Target, the bacterial DNA repair protein RadC: MSDNTTIEPSPSLAEVKLSYKSKKPTGSFPQVTSPDEAEQVLRQVWNNDHIQLREEFVVLLLNNNKHCIGWSKISSGGTTATIVDPSAIFQVALLANATSIVVAHNHPSGNLDPSKADKTLTQRIKKSGDMLGITLEDHIILTADGYVSFRAKGLL

Starting binder, a nanobody numbered sequentially along its chain: EVQLLESGGGLVQPGGSLRLSCAASGRTFDISAMGWFRQAPGKGREFVATIRWSFGRTYYGDSVKGRFTISRDNSKNTAYLQMNSLRAEDTAVYYCAAQDEAGGSLRLPEYFAYWGQGTQVTVSS

Co-folded model of the target and the binder:
Amino acid sequence: MSDNTTIEPSPSLAEVKLSYKSKKPTGSFPQVTSPDEAEQVLRQVWNNDHIQLREEFVVLLLNNNKHCIGWSKISSGGTTATIVDPSAIFQVALLANATSIVVAHNHPSGNLDPSKADKTLTQRIKKSGDMLGITLEDHIILTADGYVSFRAKGLL
Amino acid sequence: EVQLLESGGGLVQPGGSLRLSCAASGRTFDISAMGWFRQAPGKGREFVATIRWSFGRTYYGDSVKGRFTISRDNSKNTAYLQMNSLRAEDTAVYYCAAQDEAGGSLRLPEYFAYWGQGTQVTVSS
């Protein structure tokens, strides 16, 4: 069919398409139903060279059965949680068709106490997720020696 | 509430071995880690070893690394500390501790919510 035509009429507008594809059946992905399970997945995806070097922010993307179907690093080298753009979190969550998320950031110093900025950002993410039908299951602060769970501390 | 029942302490000669046990009861599904701290007279509590409950990742204090091995049996809600090549400086009260799912440092005692009564380990020639 065709002939030697090298040019087709272009649409006057861009077409946006969404897709998500994994190499493995969904049931083979880890379940994330507790802070301990979240920590396990986070340590598998986190660059260990960065945990004590600079703050990074990560989202884990969960389906209805709480399997982690994907993850994304949202920011790197930020100085505070206020640099994190909530829209970037939900862009990836919506594209992956996640129904819930876990967010995490590290404290290079080893300090496990949530800051006021961390708490404020967590509330913003929760409210945005509630409006979009995407549950914020937890916010994990990660250090080299441990983690803190906002949900288990009653902060979420 | 979680209760921790410790056993296995005693008197041993240098170079000998002991095995400590810590059985958890009560609301054990909240436990994210268990481990041991030790306290010699006049000193603060020193981190010995911890294990993540669900996945078995282990952490050791520098003074015991290579000589002590921590393990757990989830079916019995019990952690074990195998202490080999014991030295006089290992003499202390050993406290079993558990961290809940709120988390915290696995090396600092203030992040552990549950504590056993302690068991004496004495290494004496």

The site on the target comprises an acidic helical stretch (P35, D36, E37, E39, Q40, R43), a strand (G146 to S149), helical A152 and K153, and loop residues S34, L112, A144 and D145. The nanobody's CDR2 faces the acidic helix, while CDR3 forms backbone hydrogen bonds with target D145, Y147 and S149. All structures and binding effects are model predictions, and experiments could show otherwise. Each design mutates the best binder so far, called the parent sequence.

After S32A+L106R+R107N, predicted affinity is lower, and the parent sequence is unchanged. In CDR3, N107 gives up the arginine's salt bridge to target D145. R106 keeps its backbone hydrogen bond and takes over that salt bridge, but lies near the like charge of target R43, which may offset the benefit. Binder R52 also loses its packing against target Y147, while CDR1 position 32 remains peripheral.

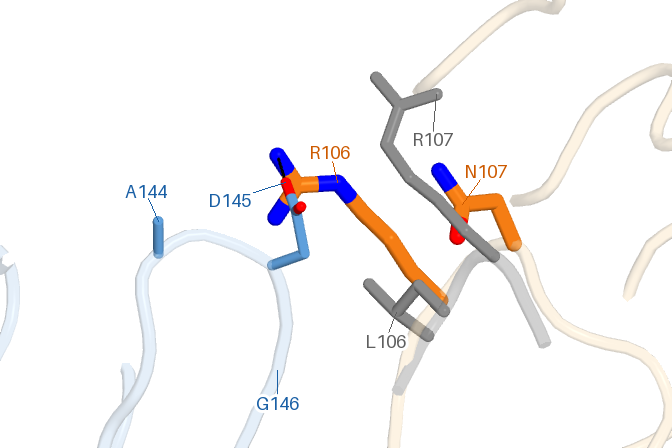
L106R and R107N beside target A144, D145 and G146, with old side chains gray, new ones orange and target residues blue. These views use one predicted model apiece and draw its polar contacts as dashes; some don't hold up in repeat predictions, and the text doesn't count them.

Binding is next computed for S54R+E101D, which helps, and this design becomes the parent sequence. Where CDR2's S54 only grazed target D36, R54 forms salt bridges with D36 and E37, a natural match for this acidic helix. In CDR3, the shorter D101 trades packing on target P35 for a hydrogen bond to Y147 involving the backbone. Binder F55 also gains contact with target D36. Either mutation could account for the gain.

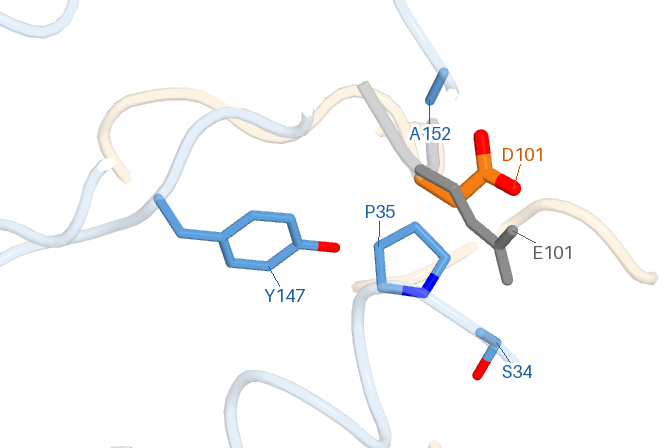
E101D with target S34, P35, Y147 and A152.

Applied to the parent sequence, S32I+R52V+G103S strongly disfavors predicted binding and is not retained. The model cannot place this binder reliably, so only the former contacts inform the result. CDR2's R52 paired with target E39 and lay against Y147, and valine has neither its charge nor its reach. Binder S32 and CDR3's G103 both skirted target Y147, where larger residues may not fit.

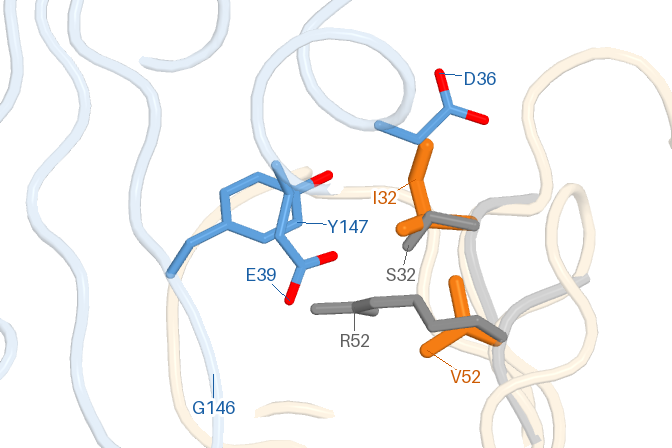
R52V and S32I overlaid on the parent's pose, with target D36, E39, G146 and Y147.

For S32Y+R52F+R107K, predicted binding is sharply down, with no dependable pose, and the parent sequence stands. Phenylalanine at 52 could in principle pack against target Y147 but cannot form the E39 salt bridge, and Y32 adds another ring nearby. K107 retains the charge that paired with target D145, making it the less likely cause.

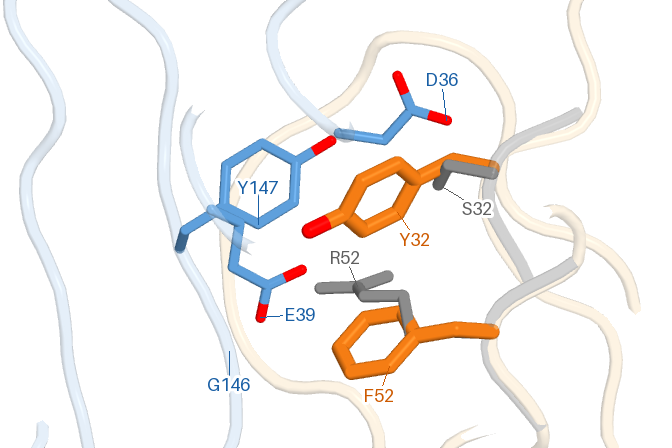
R52F and S32Y overlaid on the parent's pose, with target D36, E39, G146 and Y147.

After R52L+Y111A, modelled affinity is much lower and the binding mode is unresolved, so the design is dropped. Leucine removes the charge facing target E39, while alanine removes the CDR3 ring that rested on target L112. Both losses may contribute.

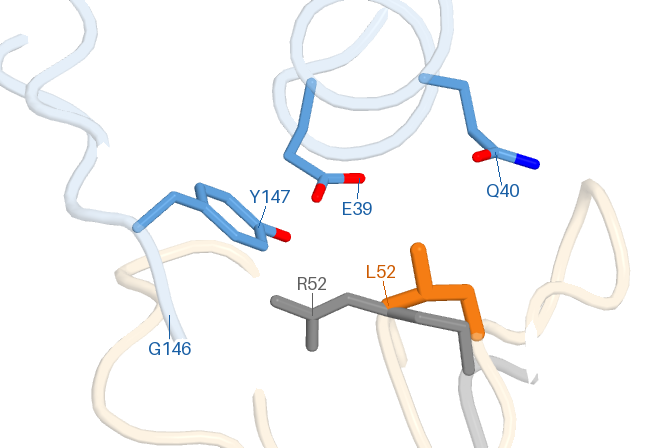
R52L with target E39, Q40, G146 and Y147.

Evaluation of A102Q+S105M predicts a large loss of binding, without a credible pose, and neither mutation is kept. Binder A102 sat against target A152 while its backbone bonded to S149, and S105 lightly touched target L112 and D145. Longer side chains may disturb the close approach of CDR3 to the strand.

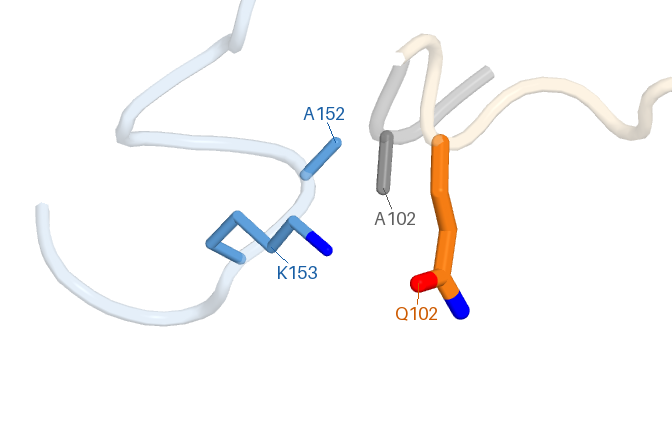
A102Q with target A152 and K153.

Applied to the parent sequence, F55N+Y59I disfavors predicted binding and is set aside. In CDR2, F55 covered target D36, E37 and Q40, whereas the smaller, polar N55 packs only against Q40. I59 loses the tyrosine's faint contacts with target E39, R43 and A144. Binder R54 shifts from target E37 toward S34 and D36, and binder R57 gains a salt bridge to target E39. These new contacts apparently do not make up for the reduced packing.

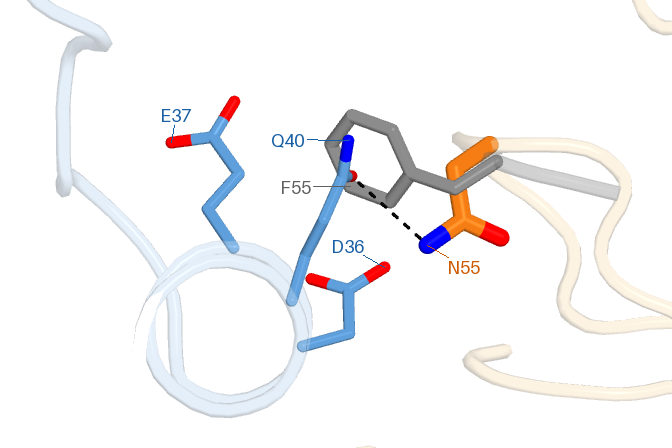
F55N with target D36, E37 and Q40.

For R57K+G103S, computed binding is far down, with no settled pose, and the parent sequence remains. CDR2's R57 packed against target R43 despite their shared charge. Arginines can stack their flat guanidinium groups, which lysine cannot mimic. Serine at 103 may instead restrict the backbone beside target Y147, and the effects cannot be separated.

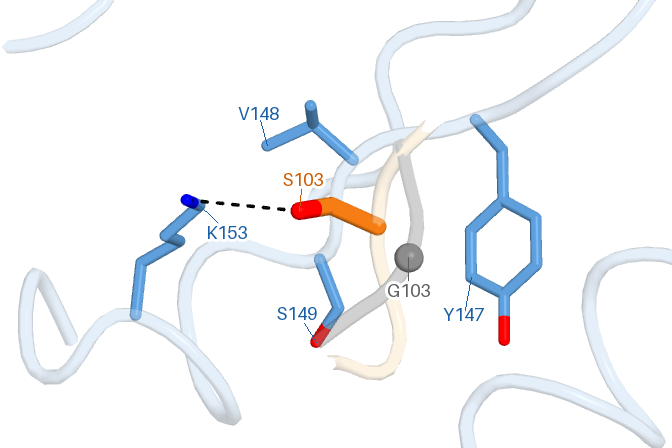
G103S with target Y147, V148, S149 and K153.

After R52S+R54F+D101G, predicted affinity is far lower, and the design, which cannot be reliably positioned, is discarded. It removes the arginines that paired with target D36, E37 and E39, probably leaving CDR2 poorly matched to the acidic helix. Glycine may also loosen CDR3 where D101 bonded to target Y147.

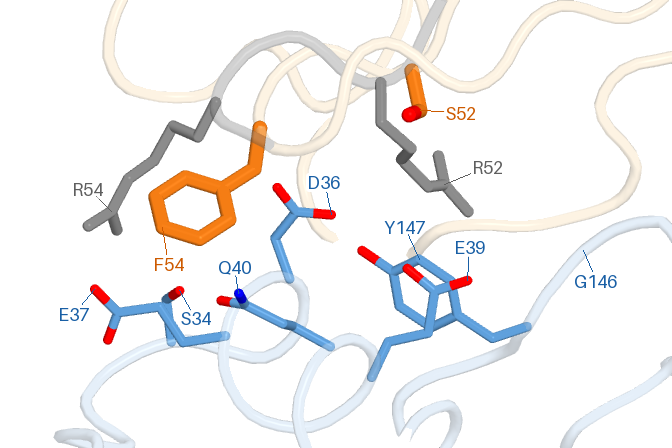
R54F and R52S with target S34, D36, E37, E39, Q40, G146 and Y147.

Binding is then modelled for F55V+Y59W+R107K, which helps, making this the new parent sequence. V55 loses contact with target D36 but, unlike N55, packs against both E37 and Q40, suggesting that a small nonpolar residue suffices. W59 stays as peripheral as the tyrosine, and K107 preserves the packing and salt bridge with target D145. Binder S32 gains a hydrogen bond to target Y147. Binder R54 leaves target E37, packs against S34 and adds a backbone hydrogen bond with D36. R54 also left E37 with F55N+Y59I, so that departure alone does not explain the gain, and no single mutation can be credited.

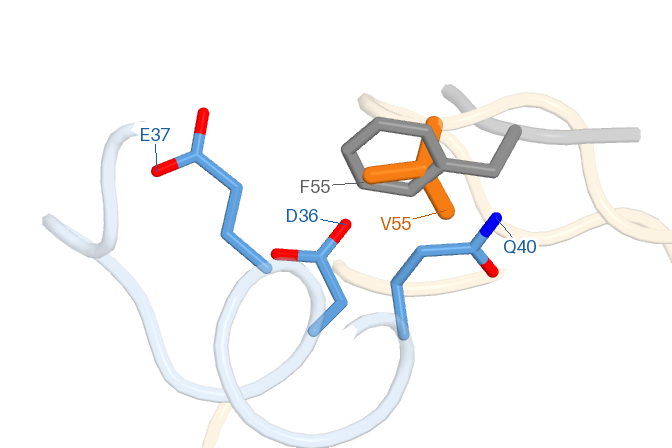
F55V with target D36, E37 and Q40.

Applied to this parent sequence, W53I+R54Y+S105E strongly disfavors predicted binding, leaves the pose uncertain and is not adopted. Tyrosine cannot replace R54's salt bridge to target D36, and E105 would bring a negative charge near target D145. Both plausibly worsen the charge match. CDR2's W53 had only slight contact with target D36, so its role is unclear.

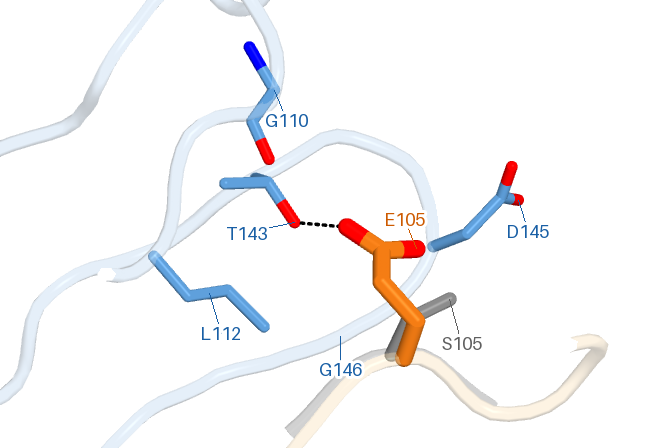
S105E with target G110, L112, T143, D145 and G146.

For R57L+G103I+G104V, predicted binding is steeply down, with no trustworthy pose, and the parent sequence is kept. Leucine cannot supply the side-chain hydrogen bonding available to R57, which bonded to target Q40 and lay against R43. The backbone of binder G104 paired with target Y147, and branched residues at 103 and 104 may crowd or distort that pairing.

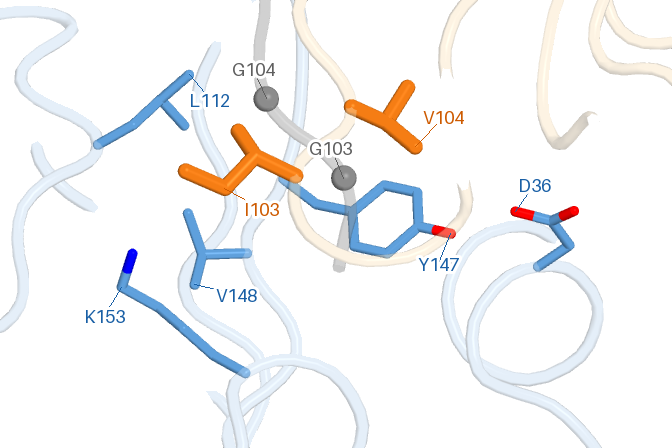
G104V and G103I with target D36, L112, Y147, V148 and K153.

After R52H+G103V+L106Y, expected affinity is much lower and no clear binding mode emerges, so the mutations are dropped. Histidine is shorter than arginine and mostly neutral, a poor substitute opposite target E39. Valine adds bulk beside target Y147. Binder L106 bonded to target D145 through its backbone, so that contact says little about the effect of tyrosine.

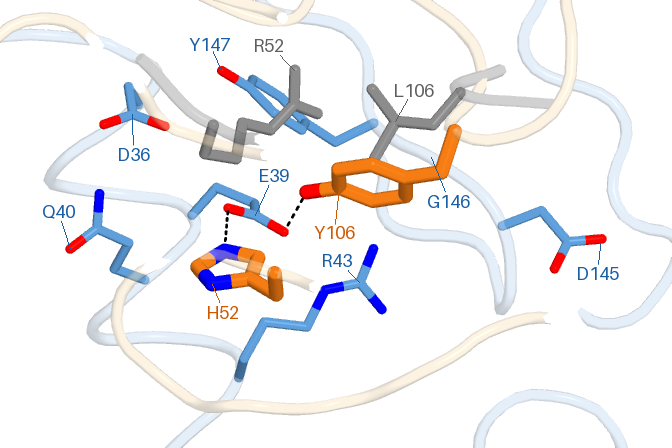
L106Y and R52H with target D36, E39, Q40, R43, D145, G146 and Y147.

Evaluation of R52M+R57N+K107R predicts severely weakened binding, with the pose undetermined, and the parent sequence is unchanged. Methionine offers length but no charge for target E39, and asparagine may be too short to reach target Q40 and R43. R107 paired with target D145 in earlier designs, so the CDR2 mutations are the likelier cause.

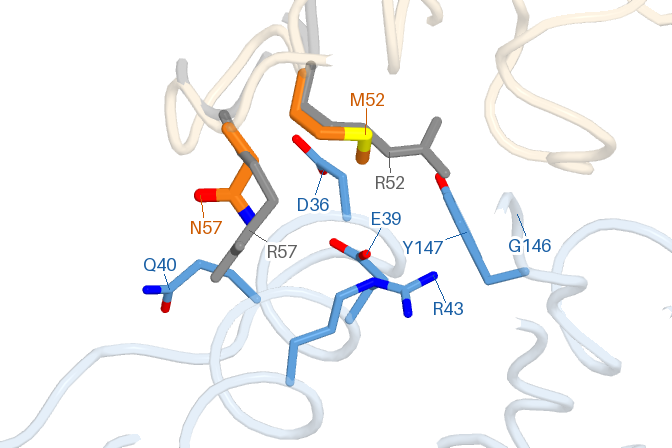
R52M and R57N with target D36, E39, Q40, R43, G146 and Y147.

Applied to the parent sequence, S32D+V55M+G103T strongly disfavors computed binding, gives no reliable placement and is not retained. D32 replaces a hydrogen-bond partner of target Y147 with a negative charge near the acidic helix, and T103 again displaces glycine beside the strand. Position 55, against target E37 and Q40, has accommodated both phenylalanine and valine, so methionine's size is a less obvious explanation.

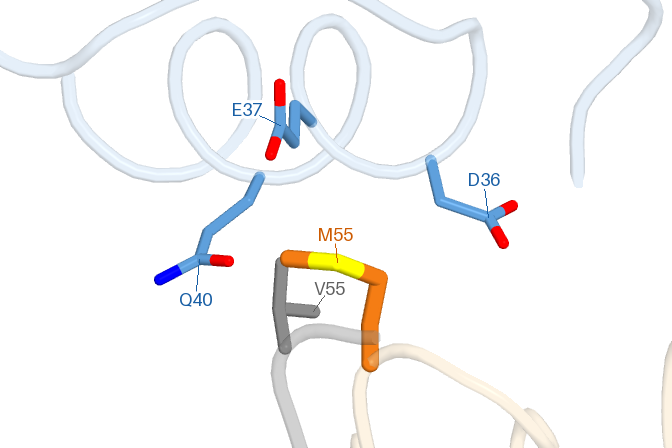
V55M with target D36, E37 and Q40.

The best design carries S54R+F55V+Y59W+E101D+R107K. It is predicted to bind far better than the starting nanobody, although its modelled interface is only moderately certain.

Final sequence: EVQLLESGGGLVQPGGSLRLSCAASGRTFDISAMGWFRQAPGKGREFVATIRWRVGRTWYGDSVKGRFTISRDNSKNTAYLQMNSLRAEDTAVYYCAAQDDAGGSLKLPEYFAYWGQGTQVTVSS

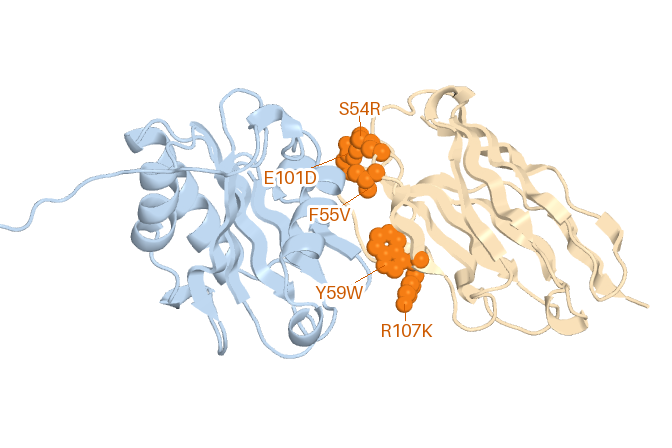
The final complex, with the target pale blue, the binder pale orange and side chains that differ from the start as orange spheres.

The predictions favor a binder that meets the target's acidic residues with positive charge: R52 at target E39 and Y147, R54 at target D36, and lysine or arginine at 107 for target D145. They also favor a close CDR3 fit, with the backbones of A102, G104 and L106 bonded to target S149, Y147 and D145, and glycine at 103. Supporting contacts come from binder S32 and D101 at target Y147, a nonpolar residue at 55 against target E37 and Q40, R57 at target Q40 and R43, and Y111 on target L112.

The changes to avoid are replacing the CDR2 arginines, enlarging residues 102 to 105, and adding acidic side chains at 32 or 105. Every design that replaces R52 or G103 has much weaker predicted binding. Because all mutations were tested in combination, these preferences for individual positions remain inferences.